User: My target is a bacterial DUF488 domain-containing protein, possibly just one domain of it: MQPGKRKIYTLGTSTRTFEEFISLLKSFGIDLIIDVRRFPTSRFEWFKKENLETLLSGESIQYLYMGKEFGGYRSGGYEAYTQSEEFQKALAALKEVSTGRNGAIVCAERFPWKCHRLSIARELEKLKFDVIHIIDEKRTWRPKRRK

My starting design is a 94-residue minibinder: GPEEEKRQRLIMEMAEYMLDAFIDGLEFVKEDKEMSLKLKIELFEALKESTEDLRAHLRENLTPENQEKFKEYYEELDRLIEELKEQIEERKRQ

Predicted complex (target, then binder):
């Protein structure tokens, strides 16, 4: 018998203030951020990689950059990339680092449908993750299970 | 050959997952009774754009069944967006 599904959240930086961002993380009990932005920068200083890591550390939230492994902009298309050995190794590493933690995958787009995080979510679902897409403090989206 | 057929199958399975997720996303937004009209429009527009990107990515790999699903989906999104914009305008007149 298998235990219940592992949870992982997804969330976008978007144009959120840091206060809005941290409020979302805390409302879901998130203690690990997995940054999957290919280019971890922003016009907002608090979302630049080094600043974000420092600010999150001050809130007891661990920051891990995996944008090299999971970032968008893949020649041949992101869907094909998810089937590569490189992606699958990264997915296994993500599974390991999220074990025993309340993790969230973070990219730039506000909504999951605009972001490569939906492709990552599909692959995590194959590994029996329950992937929960944060829309705002009141709303999460979880696609209906099919099959 | 066998390797190309496997790759094509996996790409189409991913695309089918995405379209099903977009359809589920539409229902999620449509059924929310507390979400603001402005946020609903933003979500429907994001869904529409993402679906257009997927269709463009698939290009010649679109099946007739998938082409019809995209068309029905776009028509419903356009209708819902227009309805919400009209509700916003009606509220301004009251």
């Amino acid at each position: 018998m298998q235990p219940g599904k592992r949870k992982i959240y997804t969330l976008g930086t978007s144009t959120r203030t840091f206060e809005e961002f941290i409020s979302l993380l805390k409302s879901f009990g998130i203690d690990l951020i997995i940054d999957v932005r290919r280019f971890p920068t922003s016009r907002f200083e608090w979302f630049k990689k080094e600043n974000l890591e420092t600010l999150l550390s001050g809130e007891s939230i661990q920051y891990l950059y995996m944008g090299k492994e999971f970032g968008g902009y893949r020649s041949g298309g992101y869907e094909a990339y998810t089937q590569s050995e490189e992606f699958q190794k990264a997915l296994a590493a993500l599974k390991e680092v999220s074990t025993g933690r309340n993790g969230a995958i973070v990219c730039a787009e506000r909504f999951p449908w605009k972001c490569h995080r939906l492709s990552i979510a599909r692959e995590l679902e194959k590994l029996k993750f329950d992937v929960i897409h944060i829309i705002d403090e009141k709303r999460t989206w979880r696609p209906k299970r099919r099959k | 050959g066998p390797e190309e057929e496997k790759r094509q199958r996996l790409i189409m399975e991913m695309a089918e997952y995405m379209l099903d997720a977009f359809i589920d996303g539409l229902e999620f937004v449509k059924e929310d009774k507390e979400m603001s009209l402005k946020l609903k429009i933003e979500l429907f527009e994001a869904l529409k754009e993402s679906t257009e990107d997927l269709r463009a990515h698939l290009r010649e790999n679109l099946t007739p069944e998938n082409q019809e699903k995209f068309k029905e989906y776009y028509e419903e999104l356009d209708r819902l967006i227009e309805e919400l914009k009209e509700q916003i305008e009606e509220r301004k007149r009251q």

What is the site like?

Reply: The target offers a hydrophobic patch of Phe111, Trp113, Leu118, Ile135 and Trp141, bordered by basic residues such as Arg110, Lys114, Arg122, Arg139 and Lys144. The binder meets it with its first two helices and the loop between them. All structures and binding outcomes here are computed, not measured.

User: In binder helix 1, Phe22 rests against target Trp113 and Leu118, while Asp24 touches Pro143 and hydrogen-bonds to Trp141 and the Lys144 backbone. Does binding survive p.Phe22Met with p.Asp24Ser?

Reply: Yes, and it is predicted to improve, making this the best design so far. Met22 has no steady target contact. Ser24 keeps the hydrogen bonds and also nestles against target Trp141. A small polar side chain may fit better there, but either edit could be responsible.

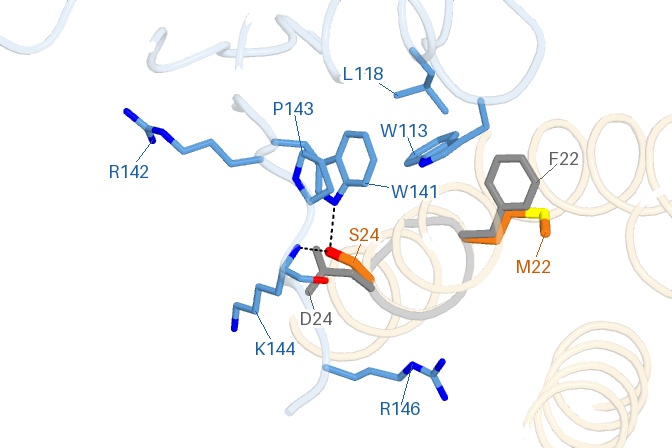
The p.Asp24Ser and p.Phe22Met edits near target Trp113, Leu118 and Trp141, with old side chains gray, new ones orange and target residues blue. Only one of the repeated predictions is pictured each time, with dashes for its possible hydrogen bonds; only those that persist from model to model count as bonds in the text.

User: What's the verdict on p.Ser24Gln, replacing that serine beside target Trp141, Pro143 and Lys144?

Reply: Unfavorable: weaker predicted binding. Gln24 still hydrogen-bonds to the target's Lys144 backbone, but no longer to Trp141. Glutamine is probably too long to place its polar group where serine and aspartate can.

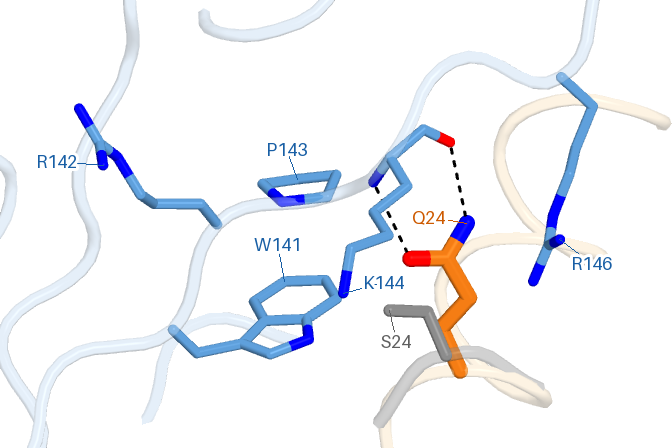
The p.Ser24Gln edit beside target Trp141, Pro143 and Lys144.

User: Ala46, in binder helix 2, touches target Phe111. Estimate whether p.Ala46Gln improves, impairs or maintains binding.

Reply: It likely impairs it, by the prediction. Gln46 reaches target Lys114 as well as Phe111, but binder Ala21 loses target Trp141 and binder Leu43 loses target Ile135. The larger side chain may nudge the helices out of place.

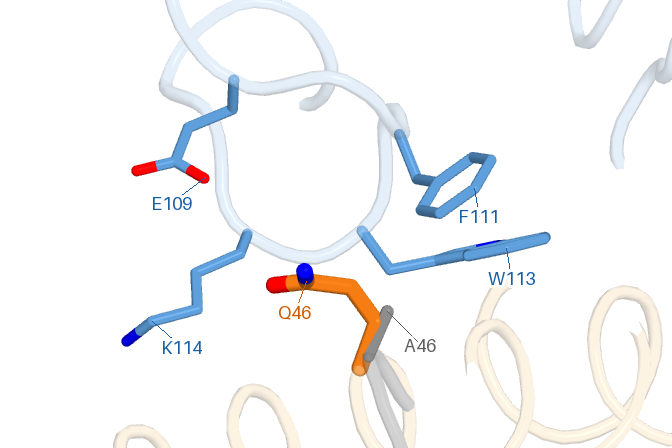
The p.Ala46Gln edit near target Phe111, Trp113 and Lys114.

User: Ser24 hydrogen-bonds to target Trp141, and Leu39 in binder helix 2 touches target Arg139. Which binds more tightly, a variant with p.Ser24Gln and p.Leu39Phe or the best design so far?

Reply: The best design so far, by a wide predicted margin. The variant cannot be placed reliably on the target. Gln24 alone costs less, so the bulky Phe39 probably adds to the damage.

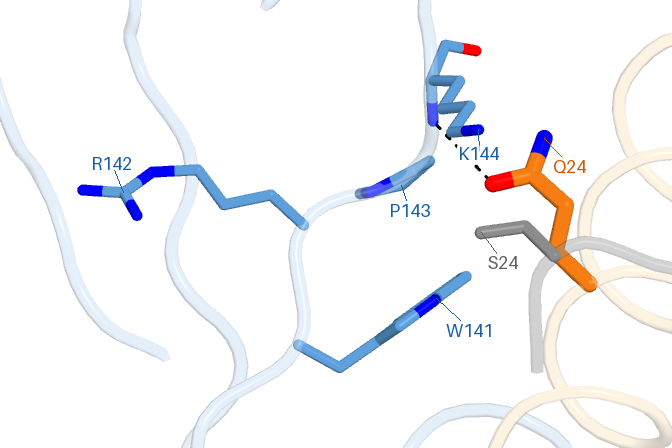
The p.Ser24Gln edit with target Trp141, Arg142, Pro143 and Lys144.

User: In binder helix 1, Leu10 touches target Gln83 and Met22 has no steady partner. Is p.Leu10Ile with p.Met22Phe a good idea or a bad one?

Reply: Neither, really. Predicted binding holds steady, so the edits are not kept. Ile10 touches target Glu79 and Gln83, and Phe22 regains target Trp113. This hints that Ser24 drives the earlier gain, though Ile10 clouds the comparison.

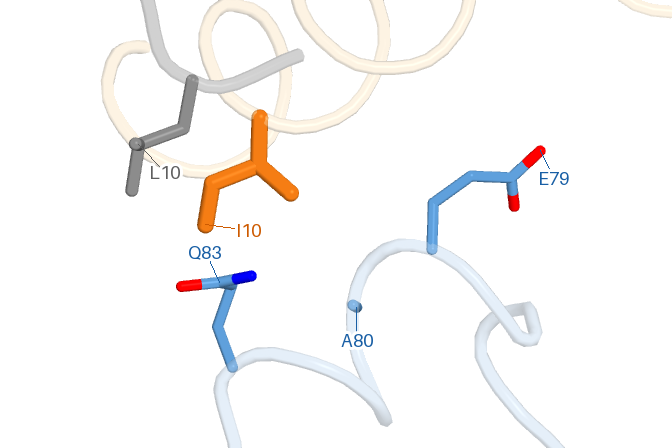
The p.Leu10Ile edit beside target Glu79, Ala80 and Gln83.

User: Leu10 meets target Gln83, and Ala21, in the same binder helix, lies against target Trp141. Does binding survive p.Leu10Pro with p.Ala21Gly?

Reply: No, it weakens in the model. Pro10 still reaches target Gln83, but Gly21 only grazes target Trp113 and Trp141. Proline and glycine both tend to destabilize helices, and glycine removes the methyl group that meets Trp141, so either could be to blame.

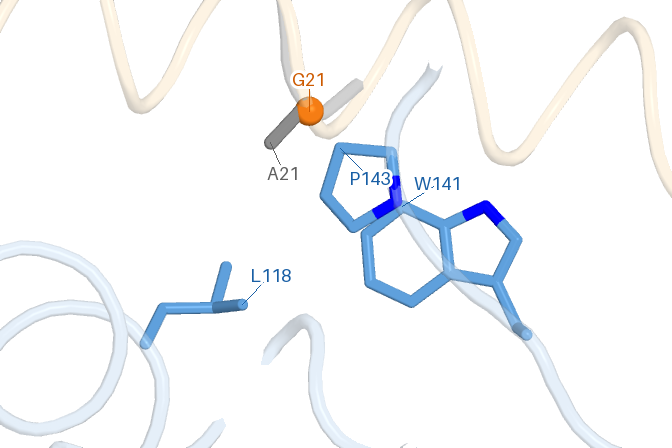
The p.Ala21Gly edit near target Leu118, Trp141 and Pro143.

User: Leu19, in binder helix 1, just brushes target Arg146. What's the verdict on p.Leu19Ile?

Reply: Indifferent: no real predicted change, and it is not adopted. Ile19 makes no lasting target contact. A similar hydrophobic residue at the fringe probably alters little.

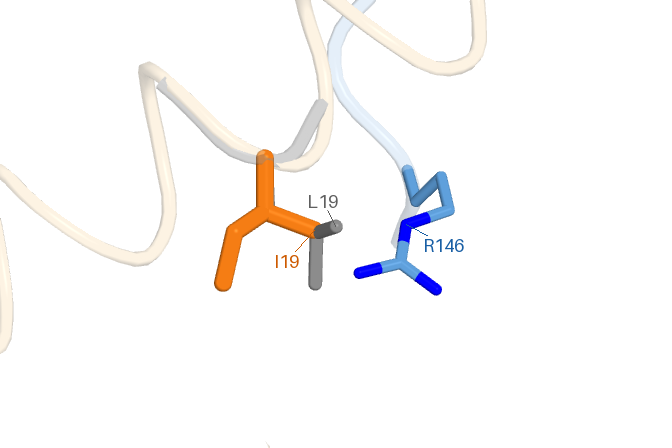
The p.Leu19Ile edit near target Arg146.

User: In binder helix 1, Asp20 forms salt bridges with target Arg145 and Arg146, and Phe28 lies against target Ile135, Arg139, Thr140 and Trp141. Estimate the effect of p.Asp20Asn with p.Phe28Glu.

Reply: They are predicted to impair binding severely. Asn20 touches target Arg145 but forms no salt bridge. Glu28 keeps target Trp141 and pairs with Lys144, but loses the rest. Putting a charge where a ring covers hydrophobic surface is plausibly costly, though the lost Asp20 charge may matter too.

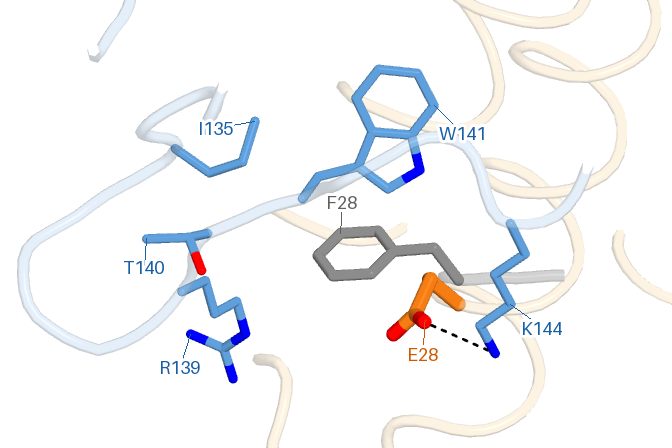
The p.Phe28Glu edit among target Ile135, Arg139, Thr140, Trp141 and Lys144.

User: Arg91, in binder helix 3, has no steady target contact. Which binds more tightly, the p.Arg91Tyr variant or the best design so far?

Reply: The variant is predicted to, and it becomes the best design so far. Tyr91 makes no steady contact either. Elsewhere, binder Leu10, Ile11 and Met14 gain target Ala80, Glu79 and Ser119 respectively, while binder Tyr17 and Asp20 lose target Arg145. The effect seems indirect, and the contacts do not explain it.

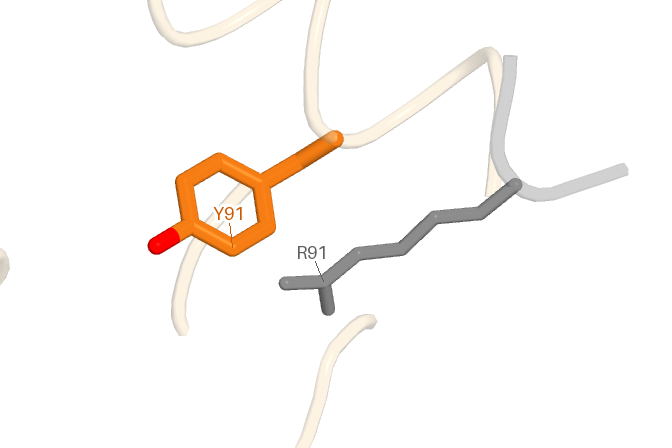
The p.Arg91Tyr edit, with the earlier binder laid onto the variant's pose and no target residue close enough to draw.

User: Binder Leu10 now touches target Ala80 and Gln83, and Met22 skims target Trp113. With Tyr91 in place, is p.Leu10Ile with p.Met22Phe a good idea or a bad one?

Reply: Neither. Modelled binding is about the same, so Leu10 and Met22 stay. Ile10 trades target Ala80 for Glu79, and Phe22 settles against target Trp113. Both positions seem to accept either hydrophobic residue.

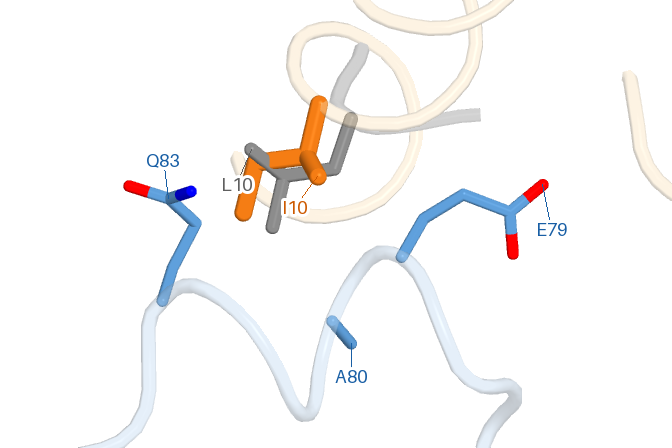
The p.Leu10Ile edit in the Tyr91 design, beside target Glu79, Ala80 and Gln83.

User: Ser36, in the binder's loop, grazes target Arg139, and Leu39 touches target Phe111 and Arg139. Does binding survive p.Ser36Trp with p.Leu39Phe?

Reply: No, predicted binding falls sharply, and no dependable bound arrangement emerges. The large rings may crowd this end of the interface. Both variants containing Phe39 fare very badly, which casts suspicion on it, but it never appears alone.

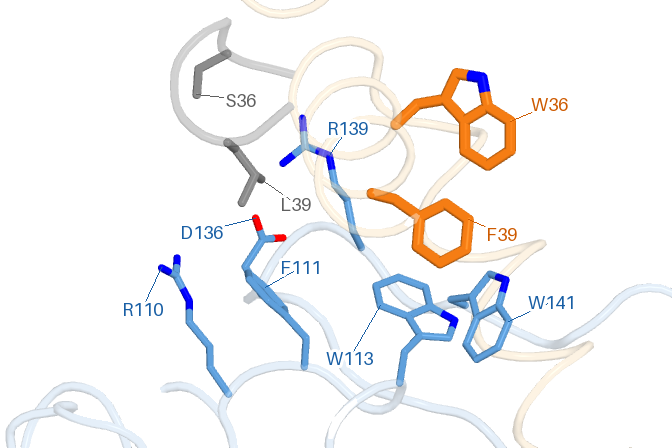
The p.Leu39Phe and p.Ser36Trp edits near target Phe111 and Arg139, with the variant laid onto the earlier design's pose.

User: In binder helix 2, Glu42 forms a salt bridge with target Arg110 and touches Phe111, while Leu43 contacts target Phe111, Trp113 and Ile135. What's the verdict on p.Glu42Asn with p.Leu43Met?

Reply: Indifferent: predicted binding hardly moves, and neither edit is kept. Asn42 retains target Phe111 without the salt bridge, and Met43 has the same partners as leucine. Flexible methionine probably fills the same space, and the bridge looks dispensable, unless the edits offset each other.

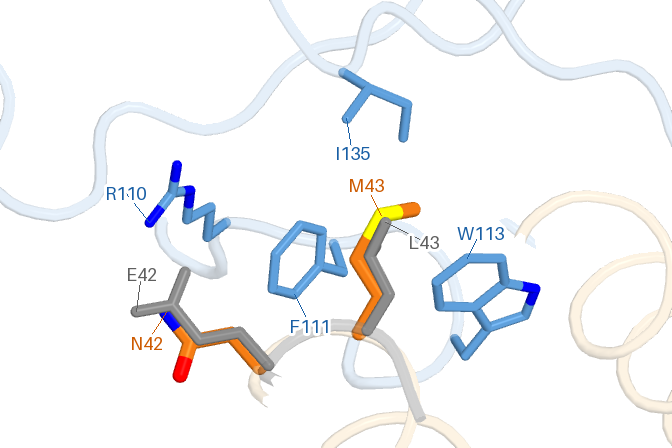
The p.Leu43Met and p.Glu42Asn edits by target Arg110, Phe111, Trp113 and Ile135.

User: Glu49, further along that binder helix, forms a salt bridge with target Lys114. Estimate the effect of p.Glu49Asn.

Reply: It likely maintains binding in the model, so Glu49 stays. Asn49 is only marginally in contact with target Lys114. Exposed salt bridges often add little because water competes for the charges, which may apply here.

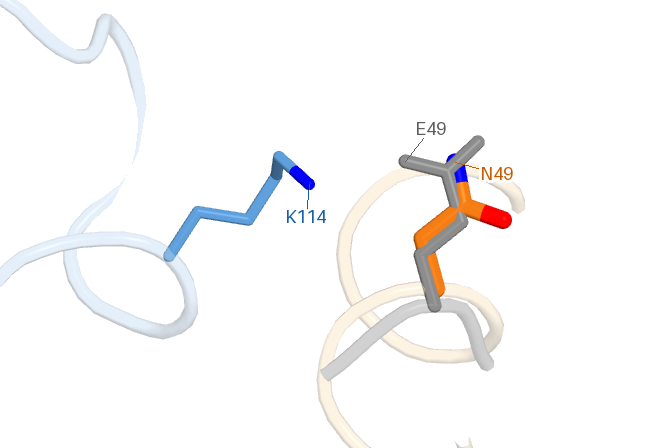
The p.Glu49Asn edit beside target Lys114.

User: Binder Leu10 touches target Ala80 and Gln83, and Asp53 in helix 2 also pairs with target Lys114. Which binds more tightly, a variant with p.Leu10Phe and p.Asp53Met or the best design so far?

Reply: Neither; their predictions look equivalent, so nothing is carried forward. Phe10 adds target Glu79, while Met53 loses steady contact. Binder Glu49 remains available to target Lys114, which may cushion the loss.

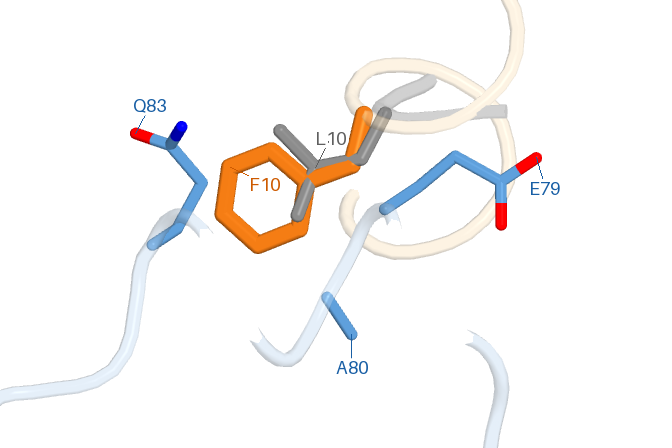
The p.Leu10Phe edit beside target Glu79, Ala80 and Gln83.

User: Leu10 again starts against target Ala80 and Gln83, and Glu31, in binder helix 1, just reaches target Lys144. Is p.Leu10Tyr with p.Glu31Trp a good idea or a bad one?

Reply: Neither, as computed binding stays level, and the edits are left behind. Tyr10 extends to target Glu79, and Trp31 finds no steady partner. Position 10 seems to have room for a ring without clearly benefiting from one.

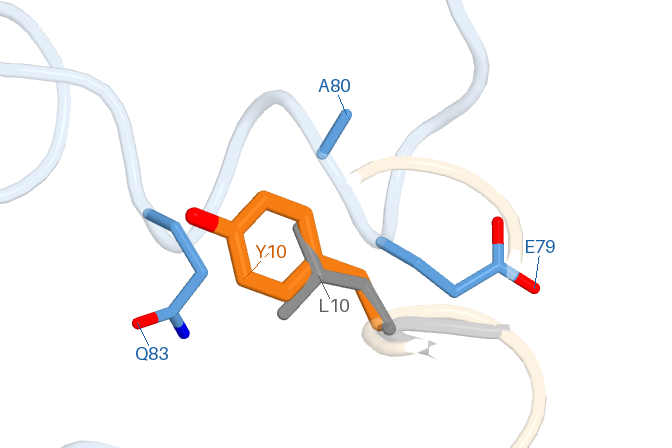
The p.Leu10Tyr edit beside target Glu79, Ala80 and Gln83.

User: Ile11, in binder helix 1, leans on target Glu79. Does binding survive p.Ile11Ser?

Reply: Yes, it is predicted to stay intact, with no gain, so Ile11 remains. Ser11 loses that contact, binder Met14 loses target Ser119 and Arg122, and binder His57 loses its hydrogen bond to target Glu79. This end of the interface appears forgiving.

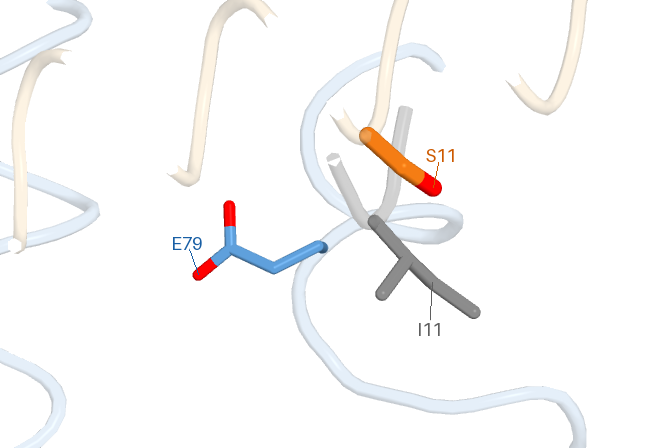
The p.Ile11Ser edit near target Glu79.

User: Which design is best overall?

Reply: The one carrying p.Phe22Met, p.Asp24Ser and p.Arg91Tyr, which is predicted to bind far better than the start, with a confidently modelled interface. Its sequence is: GPEEEKRQRLIMEMAEYMLDAMISGLEFVKEDKEMSLKLKIELFEALKESTEDLRAHLRENLTPENQEKFKEYYEELDRLIEELKEQIEEYKRQ

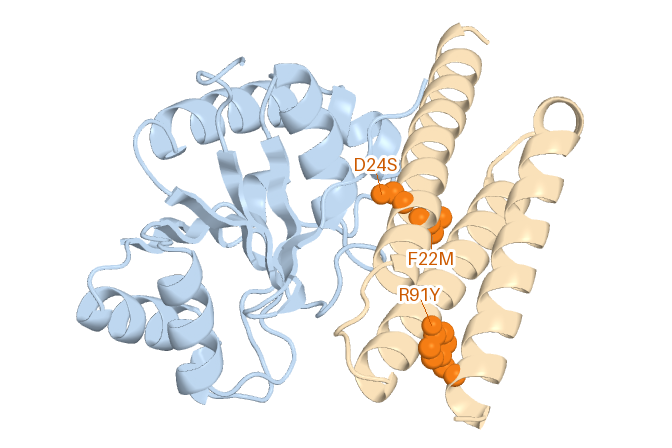
The whole final complex, with the target pale blue, the binder pale orange and side chains that differ from the start as orange spheres.

User: What does this target want from a binder?

Reply: The predictions favor close packing around its hydrophobic patch. At target Trp141, that means a small, polar Ser24 that hydrogen-bonds, flanked by Ala21 and an aromatic Phe28. At target Phe111 and Trp113, they favor a small Ala46 and aliphatic side chains: leucine at 39, and leucine or methionine at 43. The evidence for binder positions 21, 28, 39 and 43 comes only from paired edits. Binder Met14, Tyr17, Met18, Leu47 and Ser50 also line the interface but are never varied.

The edges look more permissive. Binder position 10 accepts aliphatic or aromatic residues, and the salt bridges from 42, 49 and 53 each seem expendable. Tyr91 is favored for reasons that remain unclear.

The predictions disfavor glutamine at binder position 24 or 46. They also argue against the pairings that add bulky rings at 36 and 39, put helix breakers at 10 and 21, or remove the Asp20 charge along with the Phe28 ring.